The binder, a nanobody, covers a surface of the ACT domain-containing protein from Desulfosarcina ovata formed by one face of a helix, the C-terminal strand that follows it, and neighboring strands and loops. All structures here are computed, as is every verdict on whether a change helps, harms or preserves binding; none is measured.

Target sequence: MTLNLKLLPDHLAVCRLPAKRAVPAWALSGTLHAIVWTTEETSIVCQAADVPEDVRAERGWRALAIDGPLDFALTGILVKIAQPLSDAGIPIFALSTFDTDYVLVKDSNLKRAINALAEAGHHVQSIP

Starting nanobody, numbered sequentially rather than by an antibody scheme: EVQLVESGGGLVQAGGSLRLSCVASGITLEDEIMAWYRQPPGNERDWVATIVDKNLFYADSVKGRFTVSRDNAKNTLYLQMNSLEPEDTATYYCWDALRKIWGQGTLVTVSS

Predicted complex (target, then binder):
């Protein structure tokens, strides 16, 4: 099954804050931002440039968005993207929304990631 | 430091062909993720095509009519446009997705 993906323009960071932290204002910009609260942490995906220097973060992420909306009854959609990347030895950070899935890769791996997805039969367009 | 310069636009009859060029300086195109975009008058920029190494991706609206190629020796990206229609009228831009850099654009007008 061919999936259509969009390479988003955002340069993202994955940040860690202590559990139960209020949403910081710096986390709310960009095309894609996400906050997940657990009992253990507050995990944030947002524009890397907005993240304060003293915040624990992994920078240098780019996002590939699977074209949606995806039906909730579908299975294996994320796996169709993750498996070729895993086979190519490319670490990912994944997140899901109501409409679709996003797979983040480091910018240093981005070209290799797109090539692996193309060889698996997937389609990629770049978004400015 | 990095520049992308498009050329080859002009006026052409429907059904005709044009080849656009994008000459790069300050980078090696072979190492980049390159794309063509177009902006029809009064509209937003639309994706046309992407090239990564030997992998080519096309928008459905141009598939089979447009071809992207790259001449590494000239550090130049090409867009061959065949079977042109008036709805292909737009300013065409090359785009470097890794560096987020646009060229200046070249205007293509397709007359009926």
């Amino acid at each position: 099954m061919t999936l259509n993906l969009k390479l988003l323009p955002d340069h993202l960071a994955v940040c860690r804050l202590p559990a139960k932290r209020a949403v910081p204002a710096w986390a709310l910009s960009g095309t894609l931002h996400a906050i997940v609260w657990t009992t253990e942490e507050t995990s944030i995906v947002c524009q890397a440039a907005d993240v304060p220097e003293d915040v624990r973060a992994e920078r240098g992420w780019r996002a590939l968005a699977i074209d949606g909306p995806l039906d909730f009854a579908l299975t294996g959609i994320l796996v169709k993207i993750a498996q070729p990347l895993s086979d190519a030895g490319i670490p990912i950070f994944a997140l899901s929304t109501f409409d679709t899935d996003y797979v983040l890769v480091k910018d240093s791996n981005l070209k290799r990631a797109i090539n692996a997805l193309a060889e698996a039969g997937h389609h990629v367009q770049s978004i400015p | 430091e990095v520049q992308l310069v498009e050329s080859g636009g002009g006026l052409v009859q429907a059904g005709g062909s044009l080849r656009l060029s994008c000459v790069a300086s300050g980078i090696t195109l072979e190492d980049e993720i390159m794309a063509w975009y177009r902006q029809p008058p009064g509209n937003e920029r639309d994706w046309v095509a992407t090239i990564v190494d030997k992998n080519l991706f096309y928008a459905d609206s141009v598939k089979g009519r447009f071809t992207v190629s790259r001449d590494n020796a000239k550090n130049t990206l090409y867009l061959q446009m065949n079977s042109l229609e008036p709805e292909d009228t737009a300013t065409y831009y090359c785009w470097d997705a890794l560096r987020k850099i646009w060229g200046q654009g070249t205007l293509v007008t397709v007359s009926s």

In the starting model, CDR1 and CDR2 meet the target's helix at Leu110, Lys111, Ile114, Asn115 and Ala118. CDR2 and the framework follow the target's final stretch, His123 to Pro128, while CDR3 reaches its Pro9 and Arg62.

I33M is predicted to make the nanobody bind much worse. Ile33 in CDR1 packs against the target's Leu110 and Lys111, whereas the mutant cannot be placed reliably on the target. Methionine is also hydrophobic, so the site may depend on isoleucine's compact, branched shape.

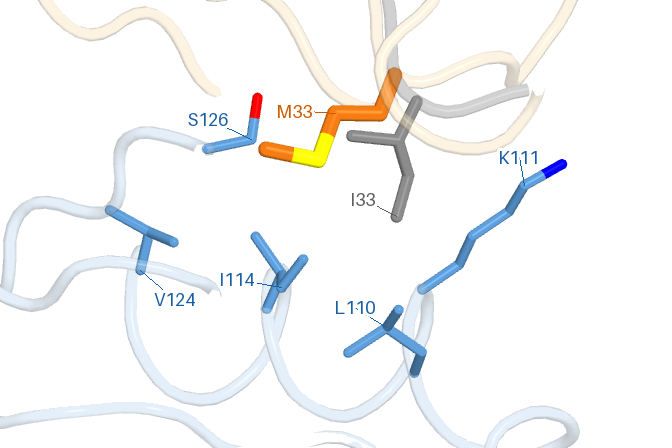
I33M near the target's Leu110, Lys111 and Ile114, with the old side chain gray, the new one orange and target residues blue. In every panel, a dashed line is a polar contact in that particular model; the text follows the consensus of the predictions, so the two can differ.

Mutant N55E + F57L shows a large predicted loss in affinity and no dependable binding geometry. In CDR2, Asn55 hydrogen-bonds to the target's Asn115 and touches its Ala118, while Phe57 lies across its Ile114, Ala118, His123 and Val124. Either the added charge or the missing ring could be responsible.

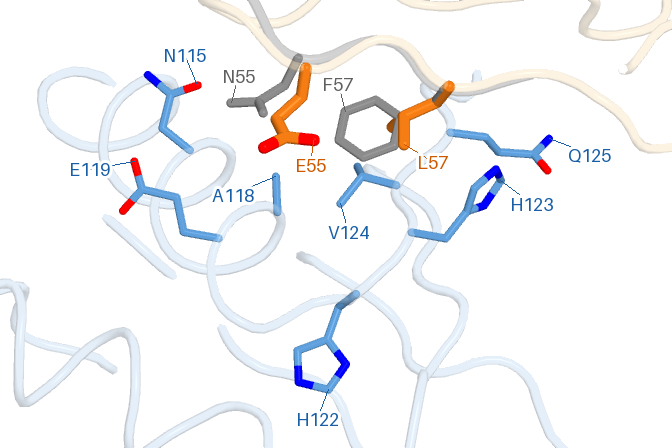
N55E + F57L overlaid on the earlier design's pose, near the target's Asn115, Ala118 and His123.

With D31F + V52D, the modelled interaction is severely undermined. Asp31 in CDR1 only grazes the target's Lys111, but Val52 in CDR2 rests against Lys111 and Ile114. A carboxylate may be costly in that largely nonpolar contact, although the paired substitutions and an uncertain pose leave the cause open.

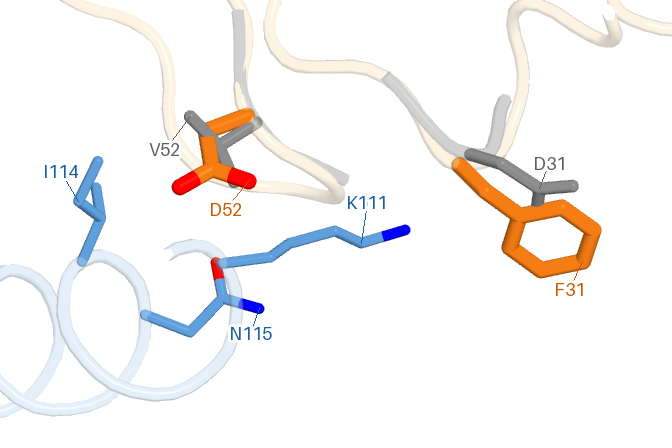
D31F + V52D overlaid on the earlier design's pose, near the target's Lys111, Ile114 and Asn115.

Owing to D31I + F57A, the predicted complex weakens sharply and has no settled arrangement. Isoleucine replaces the binder's marginal Asp31, and alanine removes the Phe57 ring that spans the target's helix and strand. Lost packing is a plausible, though not isolated, cause.

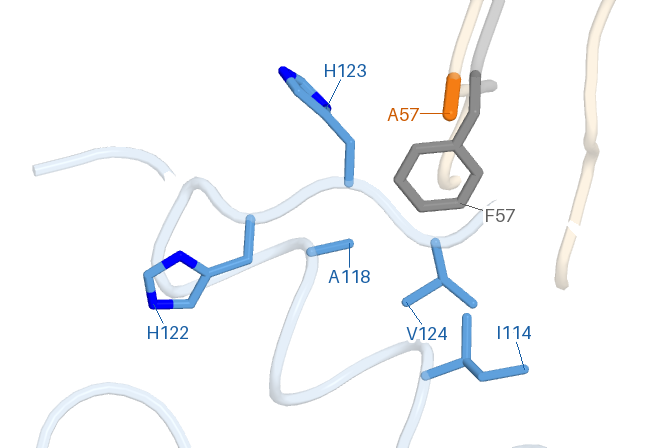
F57A near the target's Ile114, Ala118, His123 and Val124.

A97S is likely neutral for binding, relative to the best design so far. Ala97 in CDR3 hydrogen-bonds through its backbone to the target's Arg62; Ser97 bonds to the target's Ser126 instead. One polar contact apparently offsets the other, and the substitution is not kept.

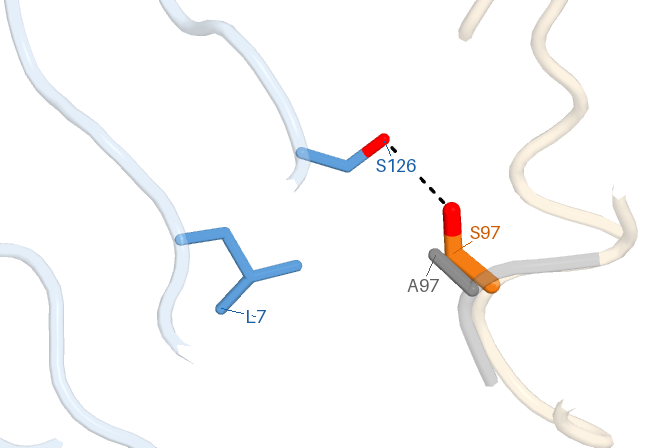
A97S near the target's Leu7 and Ser126.

The model suggests that A35V + V52Y leaves affinity far lower than before, with no trustworthy pose. Ala35 in CDR1 has only slight contact with the target's Ser126, and Val52 sits against its helix. Both substitutions add bulk, which may crowd the interface.

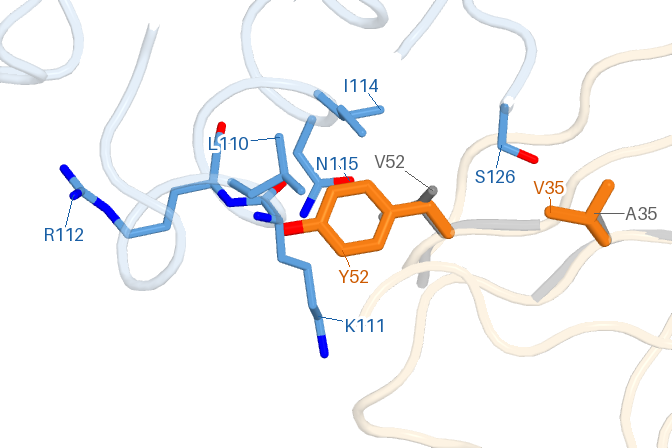
A35V + V52Y overlaid on the earlier design's pose, near the target's Lys111, Ile114 and Ser126.

D53Y + A97G is expected to make binding much worse, and the mutant's placement is uncertain. Asp53 in CDR2 forms a salt bridge with the target's Lys111 and a hydrogen bond with its Asn115. Tyrosine cannot supply the charge, and glycine may loosen the CDR3 backbone that meets the target's Arg62.

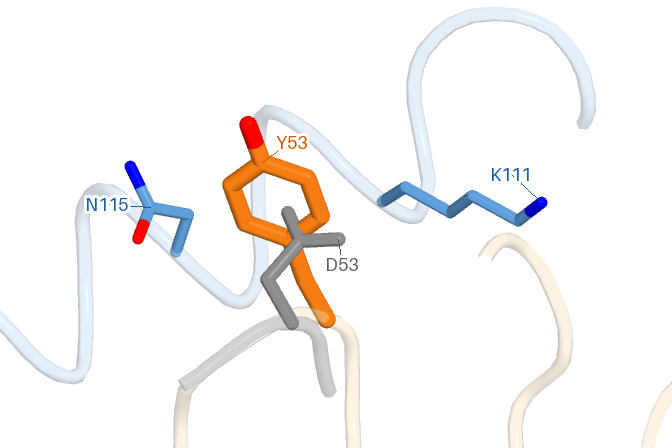
D53Y near the target's Lys111 and Asn115.

For E30R + F57Y, the computed result is a steep loss in affinity, without a reliable complex. Glu30 in CDR1 bonds through its backbone to the target's Lys111, so arginine brings a positive charge near a positive residue. Tyr57 keeps the binder's ring but adds a hydroxyl at a mostly nonpolar patch. Either could be unfavorable.

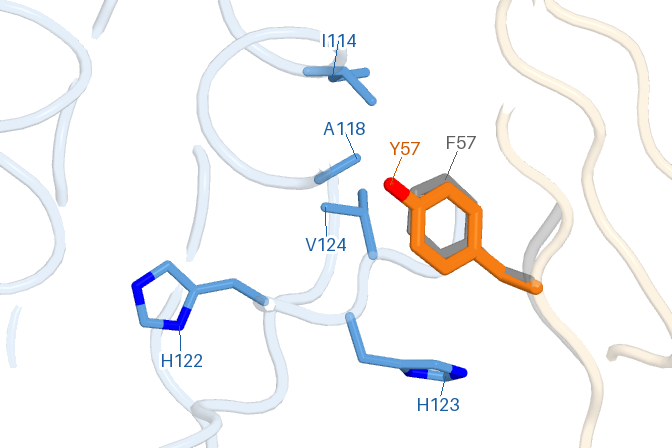
F57Y overlaid on the earlier design's pose, near the target's Ile114, Ala118, His123 and Val124.

With L98Y, the modelled interaction is essentially undisturbed. Leu98 in CDR3 brushes the target's His11, Arg62 and Leu110. Tyr98 makes a backbone hydrogen bond with His11 and packs against the target's Asp107, but these contacts bring no clear benefit, and leucine stays.

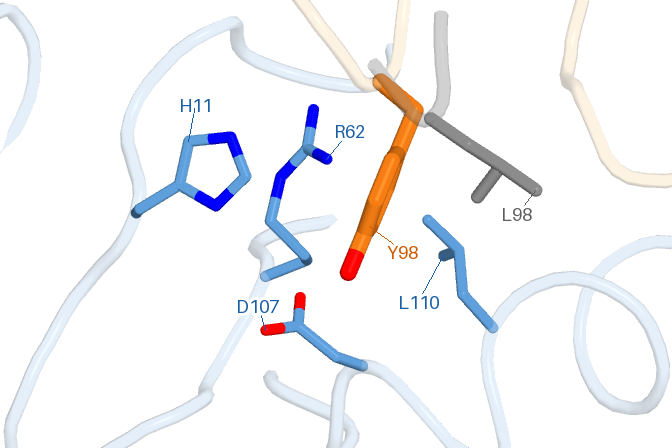
L98Y near the target's His11, Arg62, Asp107 and Leu110.

Owing to V52I alone, the predicted complex weakens greatly and loses its well-defined pose. Isoleucine adds just one methylene group where Val52 meets the target's Lys111 and Ile114. This suggests a tight fit, consistent with the results for the aspartate and tyrosine mutants.

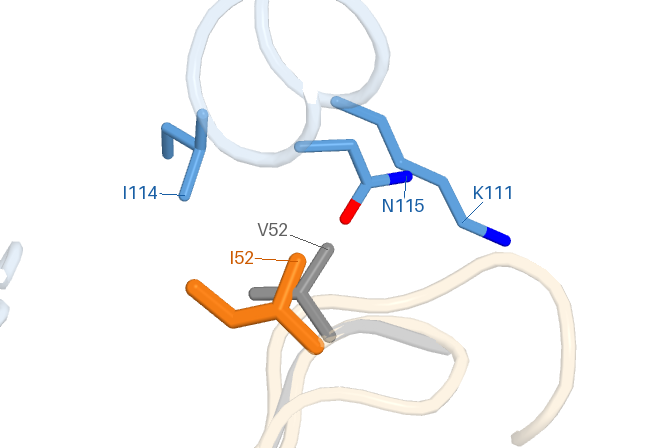
V52I near the target's Lys111, Ile114 and Asn115.

N55F + W95I is likely very detrimental to binding, and yields no convincing pose. Phenylalanine cannot reproduce the hydrogen bond from Asn55 to the target's Asn115, and isoleucine offers less surface than Trp95 of CDR3 to the target's Pro128. Their contributions cannot be separated.

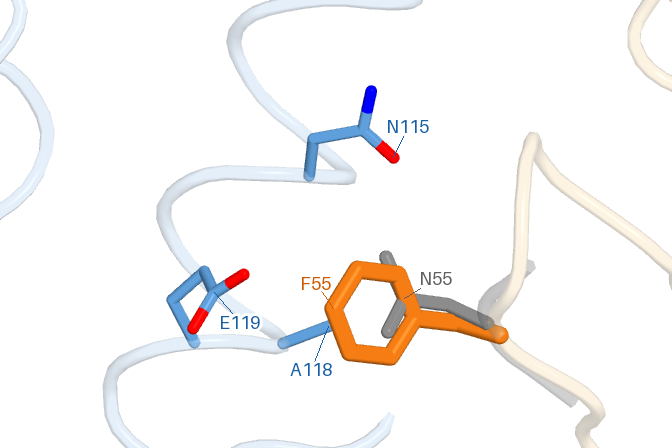
N55F near the target's Asn115, Ala118 and Glu119.

The model suggests that D53E + F57Y leaves affinity far lower, with the binding mode unresolved. Glutamate keeps the charge of Asp53, but its extra length may misalign the bonds to the target's Lys111 and Asn115. The binder's Tyr57 hydroxyl could equally be responsible.

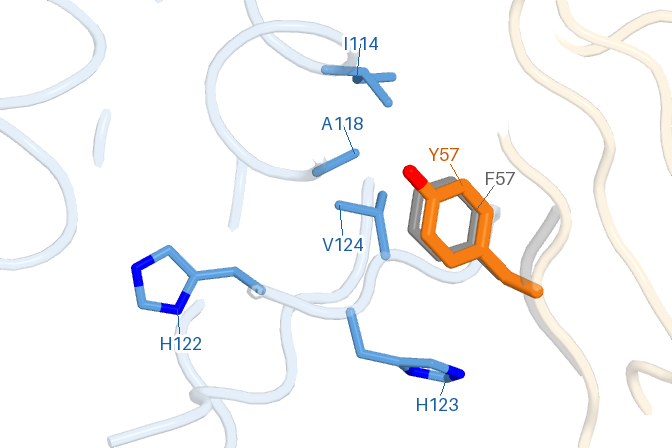
F57Y overlaid on the earlier design's pose, near the target's Ile114, His122, His123 and Val124.

V52I + Y58R is predicted to make the nanobody bind much worse, with no reliable placement. Tyr58 in CDR2 bonds to the target's His123 through its backbone, which arginine could in principle preserve. V52I causes a large predicted loss by itself, so little can be inferred about the arginine.

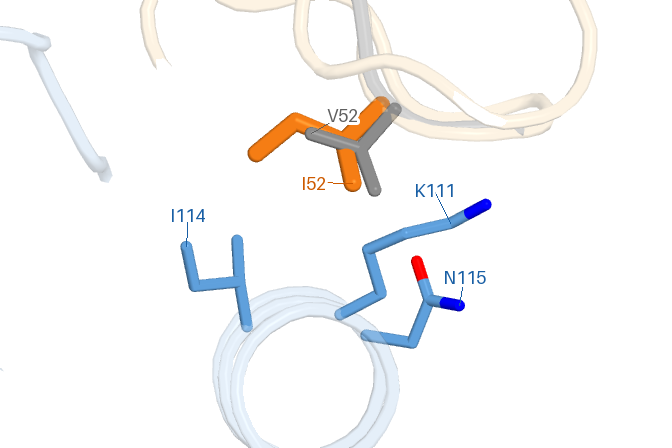
V52I beside the target's Lys111, Ile114 and Asn115.

Mutant N55S + F57I shows a large computed loss in affinity and an uncertain pose. Serine may be too short to bond to the target's Asn115 as Asn55 does, and isoleucine lacks the flat face that Phe57 presents to the helix and strand. Neither effect is isolated.

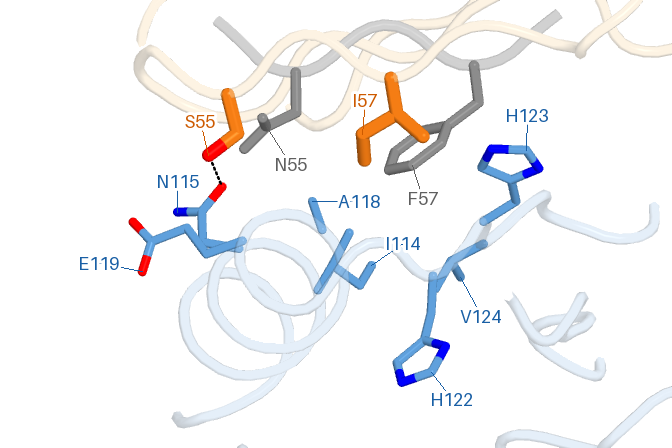
N55S + F57I near the target's Ile114, Asn115, Ala118 and His123.

Due to K100L, the modelled interaction is reinforced. Lys100 in CDR3 hydrogen-bonds to the backbone of the target's Pro9, whereas Leu100 packs against Pro9 and His11, suggesting that nonpolar contact suits this loop better. Elsewhere, the binder's Thr50 gains a hydrogen bond to the target's Ser126, and Trp95 gains packing against Ser126 and Ile127. This mutant becomes the best design so far.

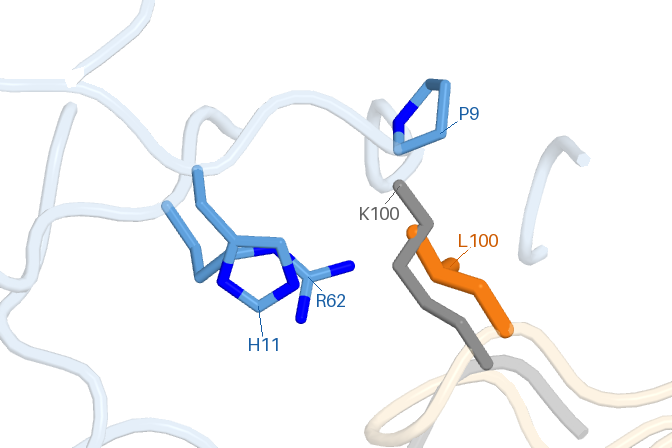
K100L near the target's Pro9, His11 and Arg62.

With L56I + R99K added, the predicted complex strengthens. Neither position 56 in CDR2 nor 99 in CDR3 contacts the target consistently, before or after. Thr50 gains a second hydrogen bond, to the backbone of the target's Ser126, while Trp95 loses its packing against Ser126 and Ile127. The effect may be indirect, as the contacts do not clearly explain it. Both substitutions join K100L in the best design so far.

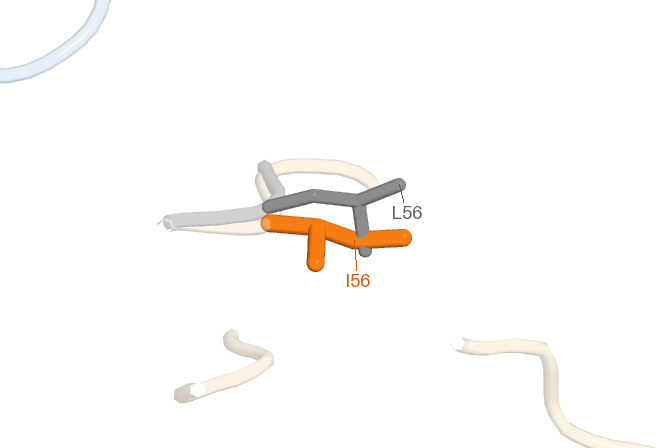
L56I, with no target residue close enough to be drawn.

D53G + L100F is likely strongly detrimental relative to the best design so far. Gly53 loses both of Asp53's bonds, to the target's Lys111 and Asn115. Phe100 extends leucine's contact from the target's Pro9 to its His11 and Arg62. The binder's Trp95 regains its extra packing, and the backbone bond to Lys111 shifts from Glu30 to Asp31. The lost Asp53 bonds plausibly outweigh the added packing, but phenylalanine is not tested alone.

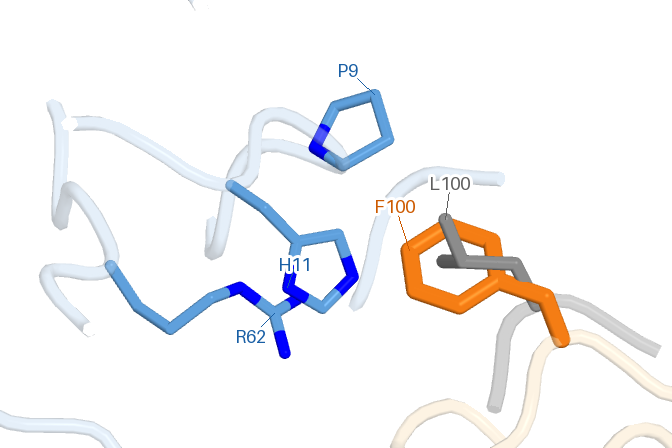
L100F near the target's Pro9, His11 and Arg62.

The model suggests that I33Q + T50Q leaves affinity far below that of the best design so far, with no credible pose. One glutamine puts a polar amide where Ile33 packs against the target's Leu110 and Lys111. The other may be too long to make the two bonds from Thr50 in CDR2 to the target's Ser126.

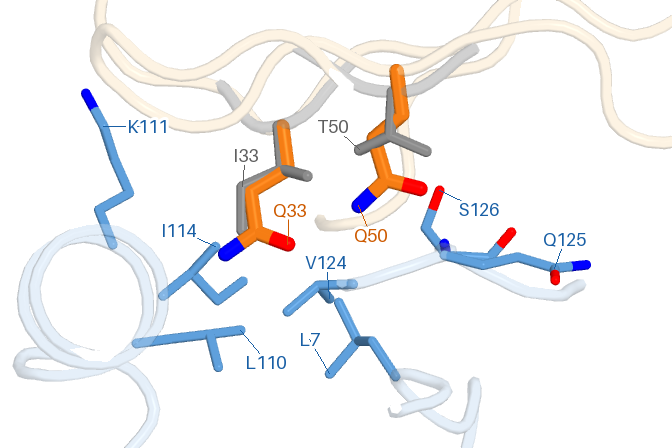
I33Q + T50Q overlaid on the earlier design's pose, near the target's Leu110, Lys111 and Ser126.

The best design overall carries L56I + R99K + K100L. It is predicted to bind far better than the starting nanobody, and its interface is modelled with confidence.

Final sequence: EVQLVESGGGLVQAGGSLRLSCVASGITLEDEIMAWYRQPPGNERDWVATIVDKNIFYADSVKGRFTVSRDNAKNTLYLQMNSLEPEDTATYYCWDALKLIWGQGTLVTVSS

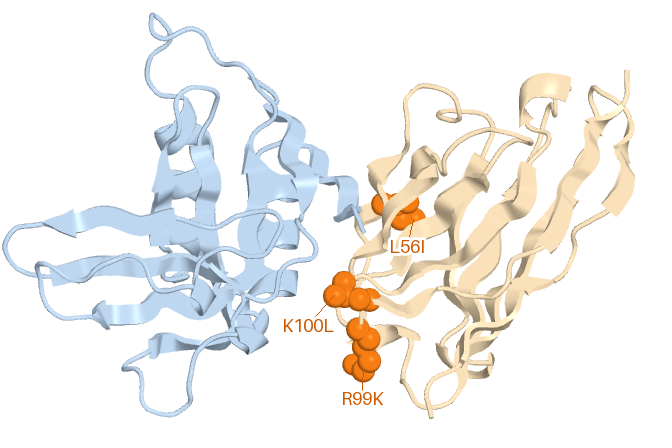
The whole final complex, with the target pale blue, the binder pale orange and the side chains that differ from the start as orange spheres.

Against the target's helix, the predictions favor closely fitted hydrophobic side chains, Ile33 and Val52, where even a single conservative substitution is costly. They also favor keeping the short acid Asp53 for the target's Lys111 and Asn115, the amide Asn55 for its Asn115, and the plain aromatic ring of Phe57 between helix and strand, although these three are only ever changed alongside another position.

Along the target's C-terminal stretch, the favored design bonds to Ser126 through the hydroxyls of Thr50 and Tyr37, lays Trp47 against His123 and Gln125, and surrounds Pro128 with Tyr37, Trp95 and Trp102. At the target's Pro9, the predictions prefer leucine to lysine in binder position 100, while binder positions 97 and 98 tolerate some variation. They argue against adding bulk or charge in the tight helix contacts and against removing the Asp53 salt bridge; the predicted gains come instead from CDR3 and from positions just outside the interface.